# Substitutions in a minibinder against a Ferrimonas DUF2057 protein

The target is a DUF2057 domain-containing protein from Ferrimonas.

Target sequence: MKALLLIAATTLSLSLSAETLHLGDNVRVIAINGKPVPAYVDTITLTKGPQQITVRYDVLFEADADSHAFIRSELHQLQFEAKGSGDYYLNAPTPLTAKEGKMLANQPQFTLQDQSRQSVNHSLKSHTELFNQMQPAGNQF

Starting binder sequence: MVSKEDAYFLILSFAEEIDYLDEILEAGDIKAAVAALKSAVKEKLKKRGSDNEYGRRMLAMLERFKKALEEQ

Co-folded model of the target and the binder:
């Protein structure tokens, strides 16, 4: 009985020993904290603290055997704080149609969850949003 | 002022816009690739025969980002 409790406590310690970001099917991470990420990965090791993730919605839509379309958003910066929870899950919706995919690419719906599948606070900015914030529209026109 | 994190992001976004993203990712060091990106932007603007405001702003921003990243 006491040995089983020690095993459970050890398991909890192992859950806190590493931070891992799990990537869903429709998510392409380009870089984390200024460091490029290979295209073929589906997990990324994180250190605790602020995370700056360059990401895009990236879907291969196969309408039929002769029709393949890559549907991609512009790059987005996703920011969150890794607090030692162990596992994080970054996902985006799978579209049912090419039209839905293009709508999602115009305004991506990224979700970030912890190991308990609870939402993790994050911010998301597109290239256009950040570029426009740096050059006020009134001064340009 | 632009944060270093925003600078890294915008550098990648500018690279994607001119089809230079793979070159930056292959280099493996975004900061070191900024000078090459800046040159690629100049070349694309010159070939279009344009002295447009958008292209000039992009180059100015890339120079600011290069300096900000070098002064860590």
């Amino acid at each position: 009985m006491k040995a089983l409790l020690l095993i459970a406590a050890t398991t909890l310690s192992l859950s806190l020993s590493a931070e891992t970001l799990h990537l869903g099917d429709n998510v392409r991470v380009i870089a984390i904290n200024g460091k490029p990420v290979p295209a073929y990965v589906d997990t990324i090791t994180l250190t605790k603290g602020p995370q700056q993730i360059t990401v895009r919605y990236d879907v291969l839509f196969e309408a039929d055997a002769d029709s393949h379309a890559f549907i991609r958003s512009e790059l987005h910066q996703l920011q969150f704080e890794a607090k030692g929870s162990g596992d994080y899950y970054l996902n985006a919706p799978t579209p049912l149609t090419a039209k839905e995919g293009k709508m999602l690419a115009n305004q991506p719906q990224f979700t970030l969850q912890d190991q308990s599948r609870q939402s993790v606070n994050h911010s998301l900015k597109s290239h256009t949003e950040l570029f426009n914030q740096m050059q006020p529209a009134g001064n340009q026109f | 002022m632009v944060s270093k994190e925003d600078a890294y992001f915008l550098i990648l976004s500018f690279a994607e816009e001119i089809d230079y993203l793979d070159e930056i990712l292959e280099a493996g060091d975004i900061k070191a690739a900024v000078a090459a990106l800046k040159s690629a932007v100049k070349e694309k603007l010159k070939k279009r025969g344009s002295d447009n405001e958008y292209g000039r702003r992009m180059l100015a921003m890339l120079e600011r980002f290069k300096k900000a990243l070098e002064e860590q």

All structures and binding outcomes here are computed predictions, untested by experiment.

## Trial 1: E16W

With the starting design as the baseline, what happens when E16 on the binder's helix 1 becomes tryptophan?

Prediction: E16W is predicted to weaken binding, so the baseline stays. E16 forms a salt bridge with target R56, whereas tryptophan lies against target R56, S73, E74 and L75. The broader contact apparently cannot replace the charge pair.

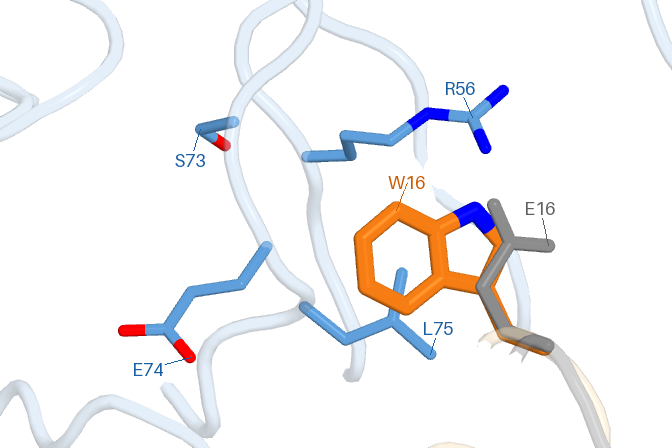
E16W beside target R56, S73, E74 and L75, with the old side chain gray, the new one orange and target residues blue. Only one of the repeated predictions is pictured each time, with dashes for its possible hydrogen bonds; some don't hold up in repeat predictions, and the text doesn't count them.

## Trial 2: D6N, F9Y, L10E and R57H

How do D6N, F9Y and L10E on helix 1 fare with R57H on helix 4?

Prediction: They are predicted to weaken binding greatly and are discarded. In the baseline, binder D6, F9 and L10 all touch target L130, while binder R57 meets target F131. The variant cannot be placed reliably. A charge at position 10, facing greasy target L130 and M134, is one plausible cause.

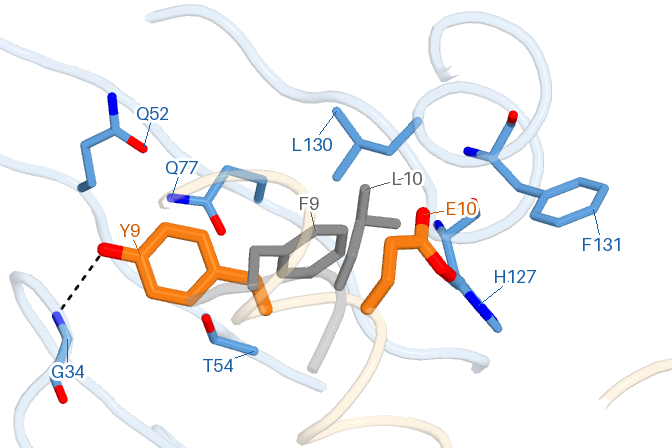
F9Y and L10E near target T54, Q77, H127, L130 and F131.

## Trial 3: E16D and R57K

What follows from E16D and R57K, which both preserve charge?

Prediction: Binding is predicted to weaken sharply, and the baseline stands. Binder E16 pairs with target R56 and binder R57 rests on target F131, but the variant has no dependable binding position to compare. Even conservative substitutions alter reach and shape, though neither can be blamed individually.

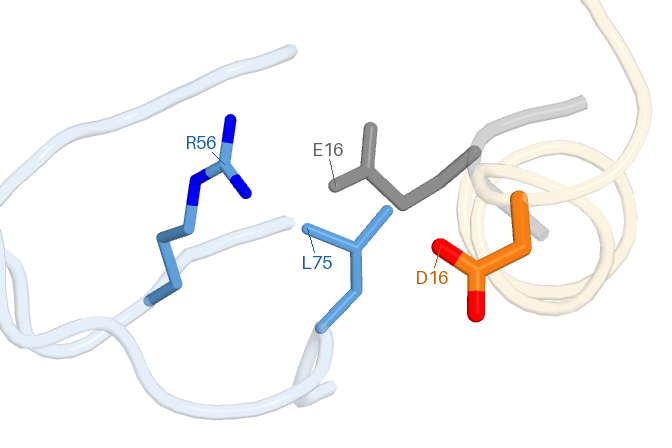
E16D beside target R56 and L75, with the variant laid onto the baseline's pose.

## Trial 4: E17R

What does reversing the charge at position 17 on helix 1 do?

Prediction: E17R is predicted to strengthen binding and enters the baseline. Glutamate only grazes target H127, while arginine leans on it and forms a salt bridge with target E74. Binder D6 also gains a hydrogen bond to target Q77. The benefit may come from the new charge pair or from removing an acid near target E74.

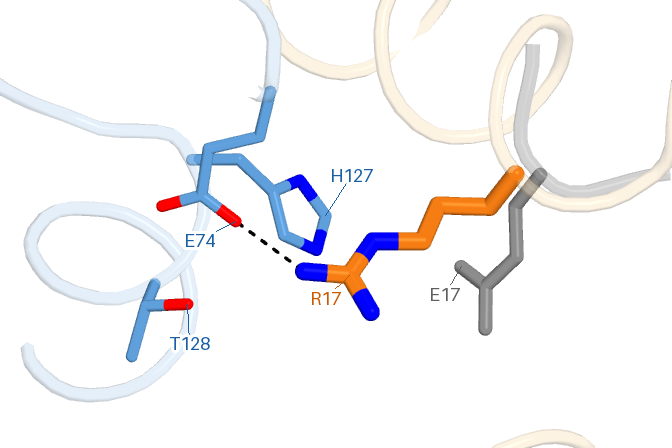
E17R with target E74, H127 and T128.

## Trial 5: R17T and L25I

What if that arginine becomes threonine, and L25 on helix 2 becomes isoleucine?

Prediction: Binding is predicted to stay about the same, so the baseline keeps R17 and L25. Threonine loses the salt bridge to target E74, and isoleucine keeps target I30 but leaves P36. Unless the substitutions offset each other, removing binder E17 may matter more than making the bridge.

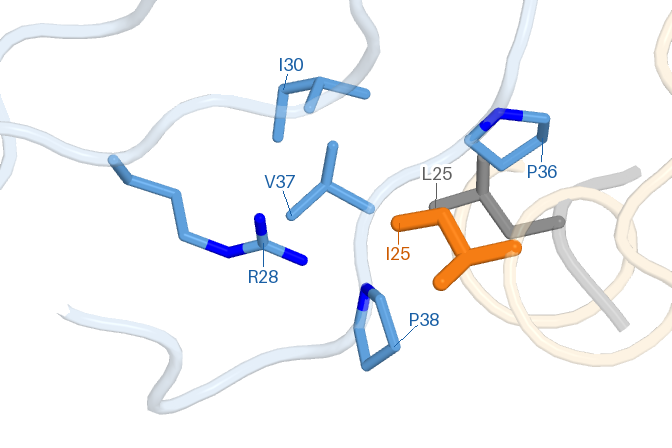
L25I near target R28, I30 and P36.

## Trial 6: D6N

How does the binder respond when D6 on helix 1 becomes neutral asparagine?

Prediction: Predicted binding is essentially unchanged, and the baseline stays. Aspartate hydrogen-bonds to target Q77 and touches M134, while asparagine only brushes target Q77, Q79 and L130. Neither the charge nor that hydrogen bond seems essential.

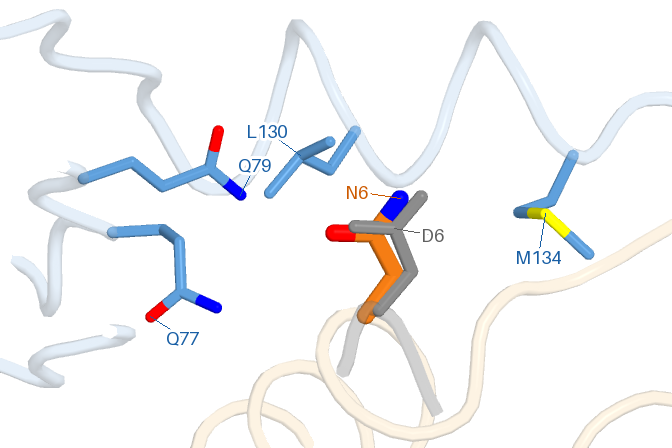
D6N with target Q77, Q79, L130 and M134.

## Trial 7: E16A, R17E, L25H and I30L

What comes of combining E16A, R17E, L25H and, on the binder's helix 3, I30L?

Prediction: The set is predicted to weaken binding and is dropped. The salt bridges to target R56 and E74 disappear, and binder position 30 loses target G34 and P36. Binder H25 still reaches target I30 and P36. Losing the acid at 16 and restoring one at 17 would fit earlier trials, although neither is isolated here.

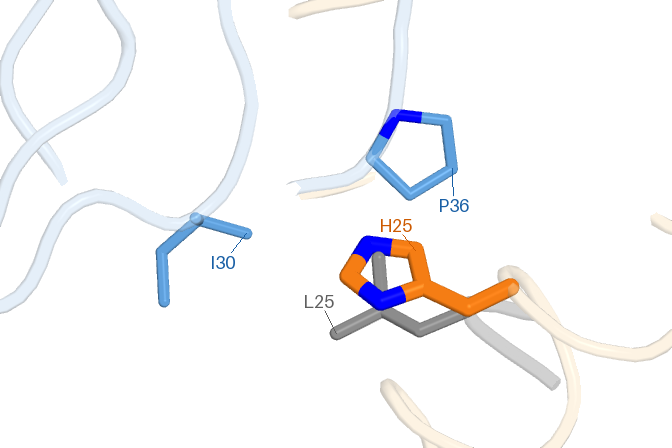
L25H beside target I30 and P36.

## Trial 8: E5N, D6N, L10M and E16D

What happens when helix 1 takes E5N, D6N, L10M and E16D together?

Prediction: This combination is predicted to strengthen binding and becomes the baseline. Binder L10 touches target M134, while flexible methionine also reaches target L130 and F131. Binder D16 preserves the bridge to target R56, N5 stays against target Q52, and N6 gives up the hydrogen bond to target Q77.

Fuller coverage of the hydrophobic patch is a reasonable explanation, but the credit belongs to the group. E16D, also present in trial 3, is evidently acceptable in this setting.

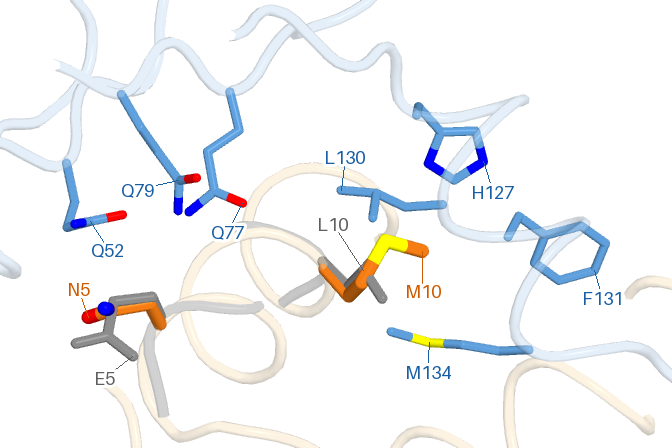
L10M and E5N with target Q52, Q77, L130, F131 and M134.

## Trial 9: N5R and F9M

How do arginine at position 5 and methionine at position 9 affect helix 1?

Prediction: The pair is predicted to weaken binding considerably, so neither is kept. Binder F9 nestles among target T54, L75, H76, Q77, S126, H127 and L130, and methionine retains only T54, Q77 and L130. Binder R5 gains a hydrogen bond to target N33, which probably cannot make up for a poorly filled pocket.

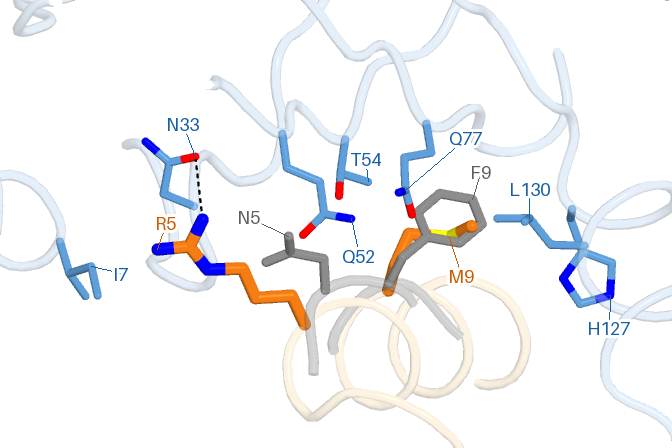
F9M and N5R with target N33, Q52, T54, Q77 and L130.

## Trial 10: L12N and F14M

What is the effect of L12N and F14M, both on helix 1?

Prediction: Modelled binding weakens greatly, leaving the baseline in place. Binder L12 lightly touches target I30, A31, T54 and L75, while binder F14 lies against target H127 and F131. The variant finds no reliable placement. Polar asparagine may suit the largely nonpolar surroundings poorly, but F14M could contribute.

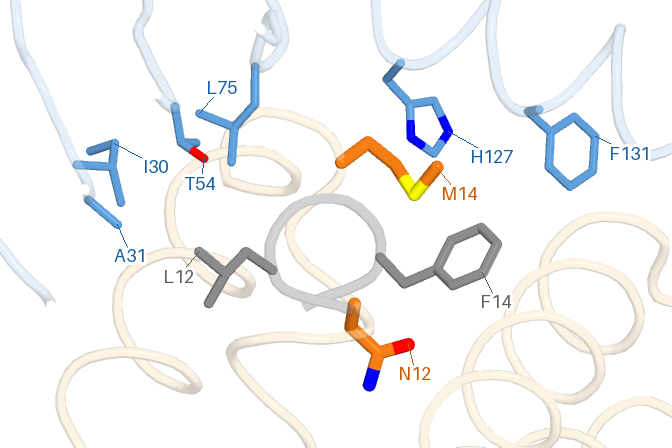
L12N and F14M near target I30, L75, H127 and F131, with the variant laid onto the baseline's pose.

## Trial 11: F9E and L12I

What if binder F9 becomes glutamate and L12 becomes isoleucine?

Prediction: Together they are predicted to weaken binding severely and are set aside. Glutamate touches only target Q52 and Q77, abandoning most of the ring's pocket. Isoleucine keeps leucine's faint contacts, so exchanging the aromatic ring for a charge is the likelier cause.

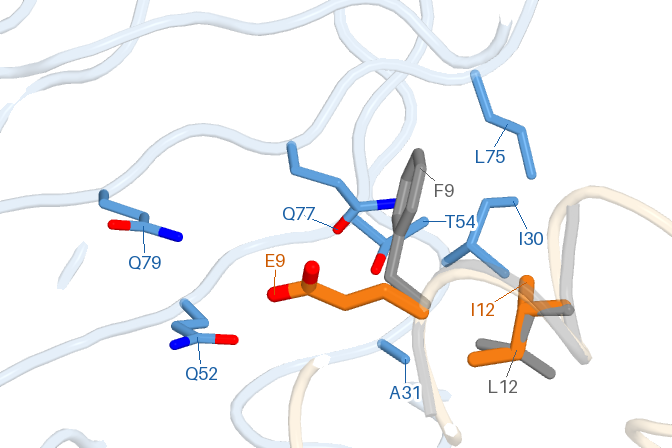
F9E and L12I with target I30, Q52, T54, L75 and Q77.

## Trial 12: F14Y and R57Y

How do tyrosines fare at binder positions 14 and 57?

Prediction: Little change in binding is expected, and the baseline stays. Both positions loosen their contact with target F131, although Y14 still meets target H127. New contacts elsewhere, including binder M10 with target H127 and binder L21 with target L75, may compensate.

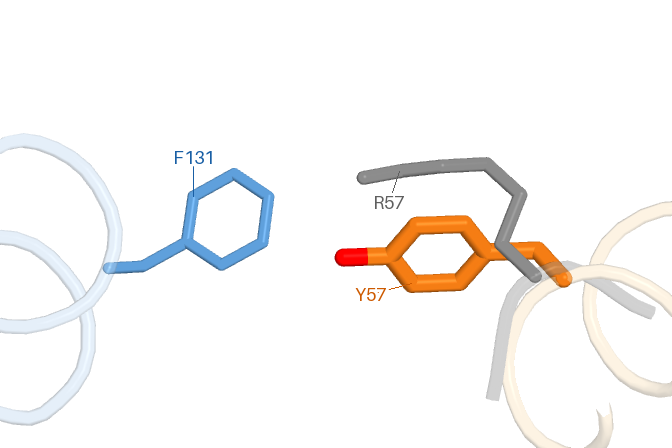
R57Y beside target F131, with the old binder laid onto the new pose.

## Trial 13: F9L, L12N, D16M and A60V

What results from F9L, L12N and D16M on helix 1, plus A60V on helix 4?

Prediction: Binding is predicted to weaken greatly, and none is retained. Binder L9 reaches only target T54, L75 and L130, and binder M16 touches target R56 without a salt bridge. Position 12 stays peripheral, and position 60 has no lasting target contact either way. The lost ring and charge pair are the likeliest causes.

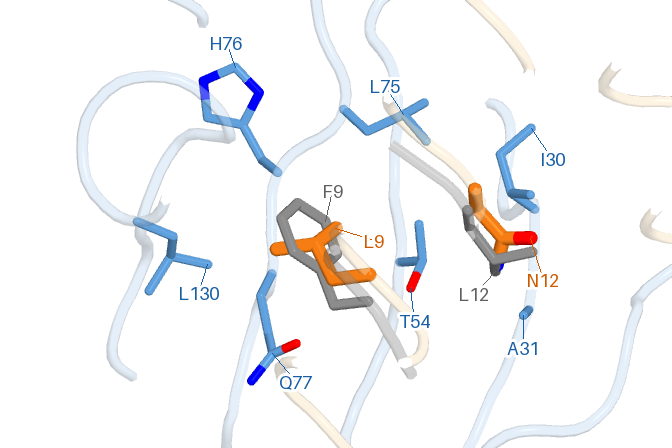
F9L and L12N with target I30, T54, L75, Q77 and L130.

## Trial 14: F14I and M58H

What happens with isoleucine at position 14 on helix 1 and histidine at 58 on helix 4?

Prediction: The pair is predicted to strengthen binding, and both join the baseline. Binder I14 leaves target F131 and only skims H127. Binder M58 has no stable target contact, but H58 hydrogen-bonds to target H127 and rests against F131. The smaller residue at 14 may make room for histidine, though neither substitution is tested alone.

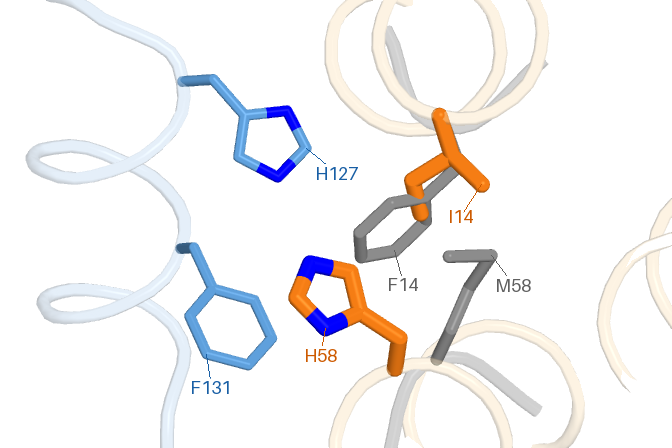
F14I and M58H beside target H127 and F131.

## Trial 15: Y8A and L12I

What does trimming Y8 to alanine do alongside L12I on helix 1?

Prediction: These substitutions are predicted to weaken binding and are not adopted. Like tyrosine, alanine touches target G34, and position 12 remains in light contact. Elsewhere, binder R17 loses a hydrogen bond to target H127 and binder L21 leaves target L75, suggesting a shift in how the binder sits.

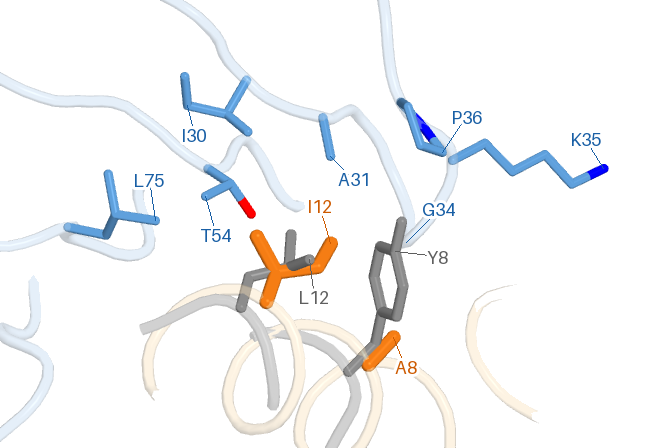
L12I and Y8A with target I30, A31, G34, T54 and L75.

## Trial 16: N5E and M61L

What if position 5 returns to glutamate while M61 on helix 4 becomes leucine?

Prediction: Weaker binding is predicted, so the baseline holds. Binder E5 still meets target Q52 and adds a backbone hydrogen bond with Q77, while binder L61 still meets target F131. Binder Y8 and F9 gain contacts as N6, R17 and L21 lose some. This mixed picture does not explain the outcome.

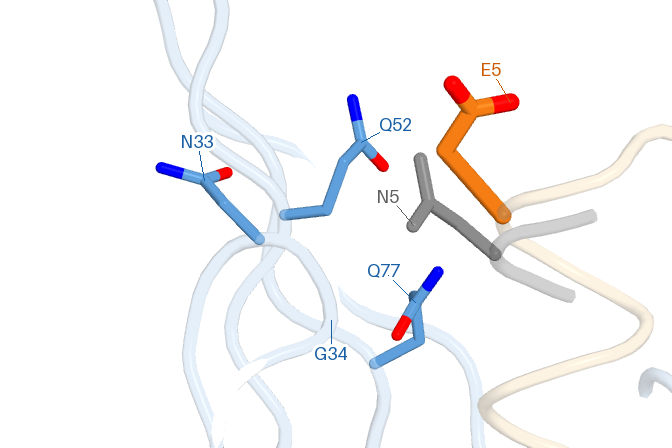
N5E near target N33, G34, Q52 and Q77.

## Trial 17: M10E, S13D, L25K and R64K

How does the binder fare with M10E, S13D, L25K and, on helix 4, R64K?

Prediction: The set is predicted to weaken binding drastically and is discarded. In the baseline, M10 and L25 cover hydrophobic target surfaces, S13 hydrogen-bonds to target H127, and R64 to the backbone of target M134. The variant has no trustworthy placement. Burying new charges is a plausible cost, echoing glutamate at position 10 in trial 2.

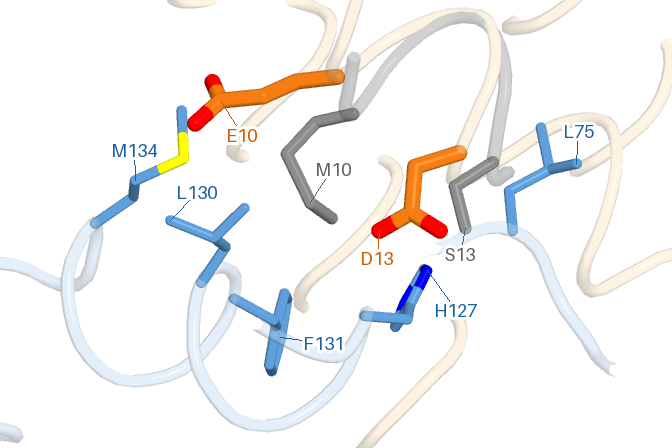
M10E and S13D near target H127, L130, F131 and M134, with the variant laid onto the baseline's pose.

## Trial 18: Y8A and A27E

What happens when Y8A is paired with A27E in a binder loop?

Prediction: Binding is predicted to weaken sharply, and the baseline remains. Binder Y8 lies against target G34, while A27 makes no consistent target contact. The variant's binding position is uncertain, so contacts cannot explain why the loss exceeds that in trial 15.

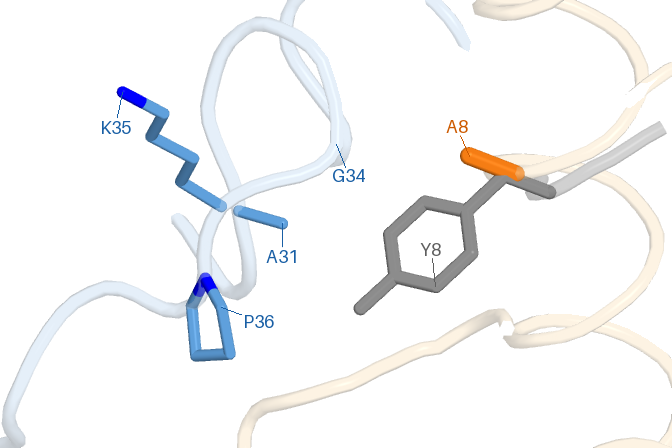
Y8A with target A31, G34, K35 and P36.

## Trial 19: Y8L

What does leucine alone do in place of binder Y8?

Prediction: Y8L is predicted to weaken binding, so tyrosine stays. Leucine still touches target G34, but binder R17 again loses its hydrogen bond to target H127, and binder L21 leaves target L75. A flat ring may sit better against the exposed glycine backbone than leucine or alanine does, steadying the binder.

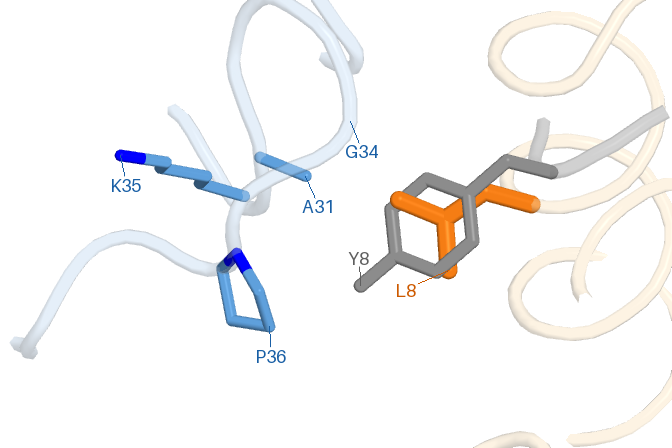
Y8L with target A31, G34, K35 and P36.

## The final design

The best design is the baseline from trial 14, carrying E5N, D6N, L10M, F14I, E16D, E17R and M58H. Together these are predicted to strengthen binding greatly over the start, and the interface is modelled with confidence.

Final binder sequence: MVSKNNAYFMILSIADRIDYLDEILEAGDIKAAVAALKSAVKEKLKKRGSDNEYGRRHLAMLERFKKALEEQ

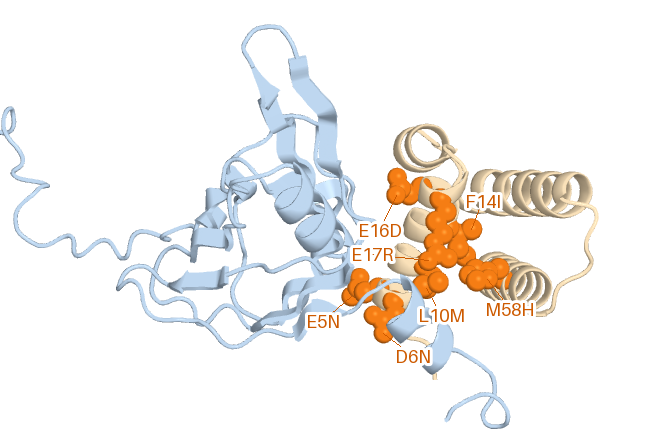
The final complex, with the target pale blue, the binder pale orange and side chains that differ from the start as orange spheres.

## What this target wants from a binder

The predictions favor an interface centered on the binder's helix 1. Phenylalanine at position 9 fills the pocket between the target's strands and helix, around T54, L75, Q77 and L130. Methionine at 10 covers target L130, F131 and M134, and tyrosine at 8 lies over target G34.

Among polar contacts, the favored design places an acid at 16 opposite target R56 and avoids one at 17 near target E74, where arginine works and threonine appears tolerated. Binder S13, R17 and H58 hydrogen-bond to target H127, with H58 favored in combination with I14.

Supporting contacts are largely hydrophobic, though not tested individually. Binder L21 and L25 cover target I30, binder Y54, R57 and M61 surround target F131, and binder F65 meets target M134.

The predictions argue against replacing Y8 with alanine or leucine and against removing the acid at 16. They also disfavor replacing F9, putting glutamate at 10 or putting asparagine at 12, although that evidence comes only from combined substitutions. Extra contact alone is not enough: tryptophan at 16 touches more of the target than glutamate does, yet is predicted to weaken binding.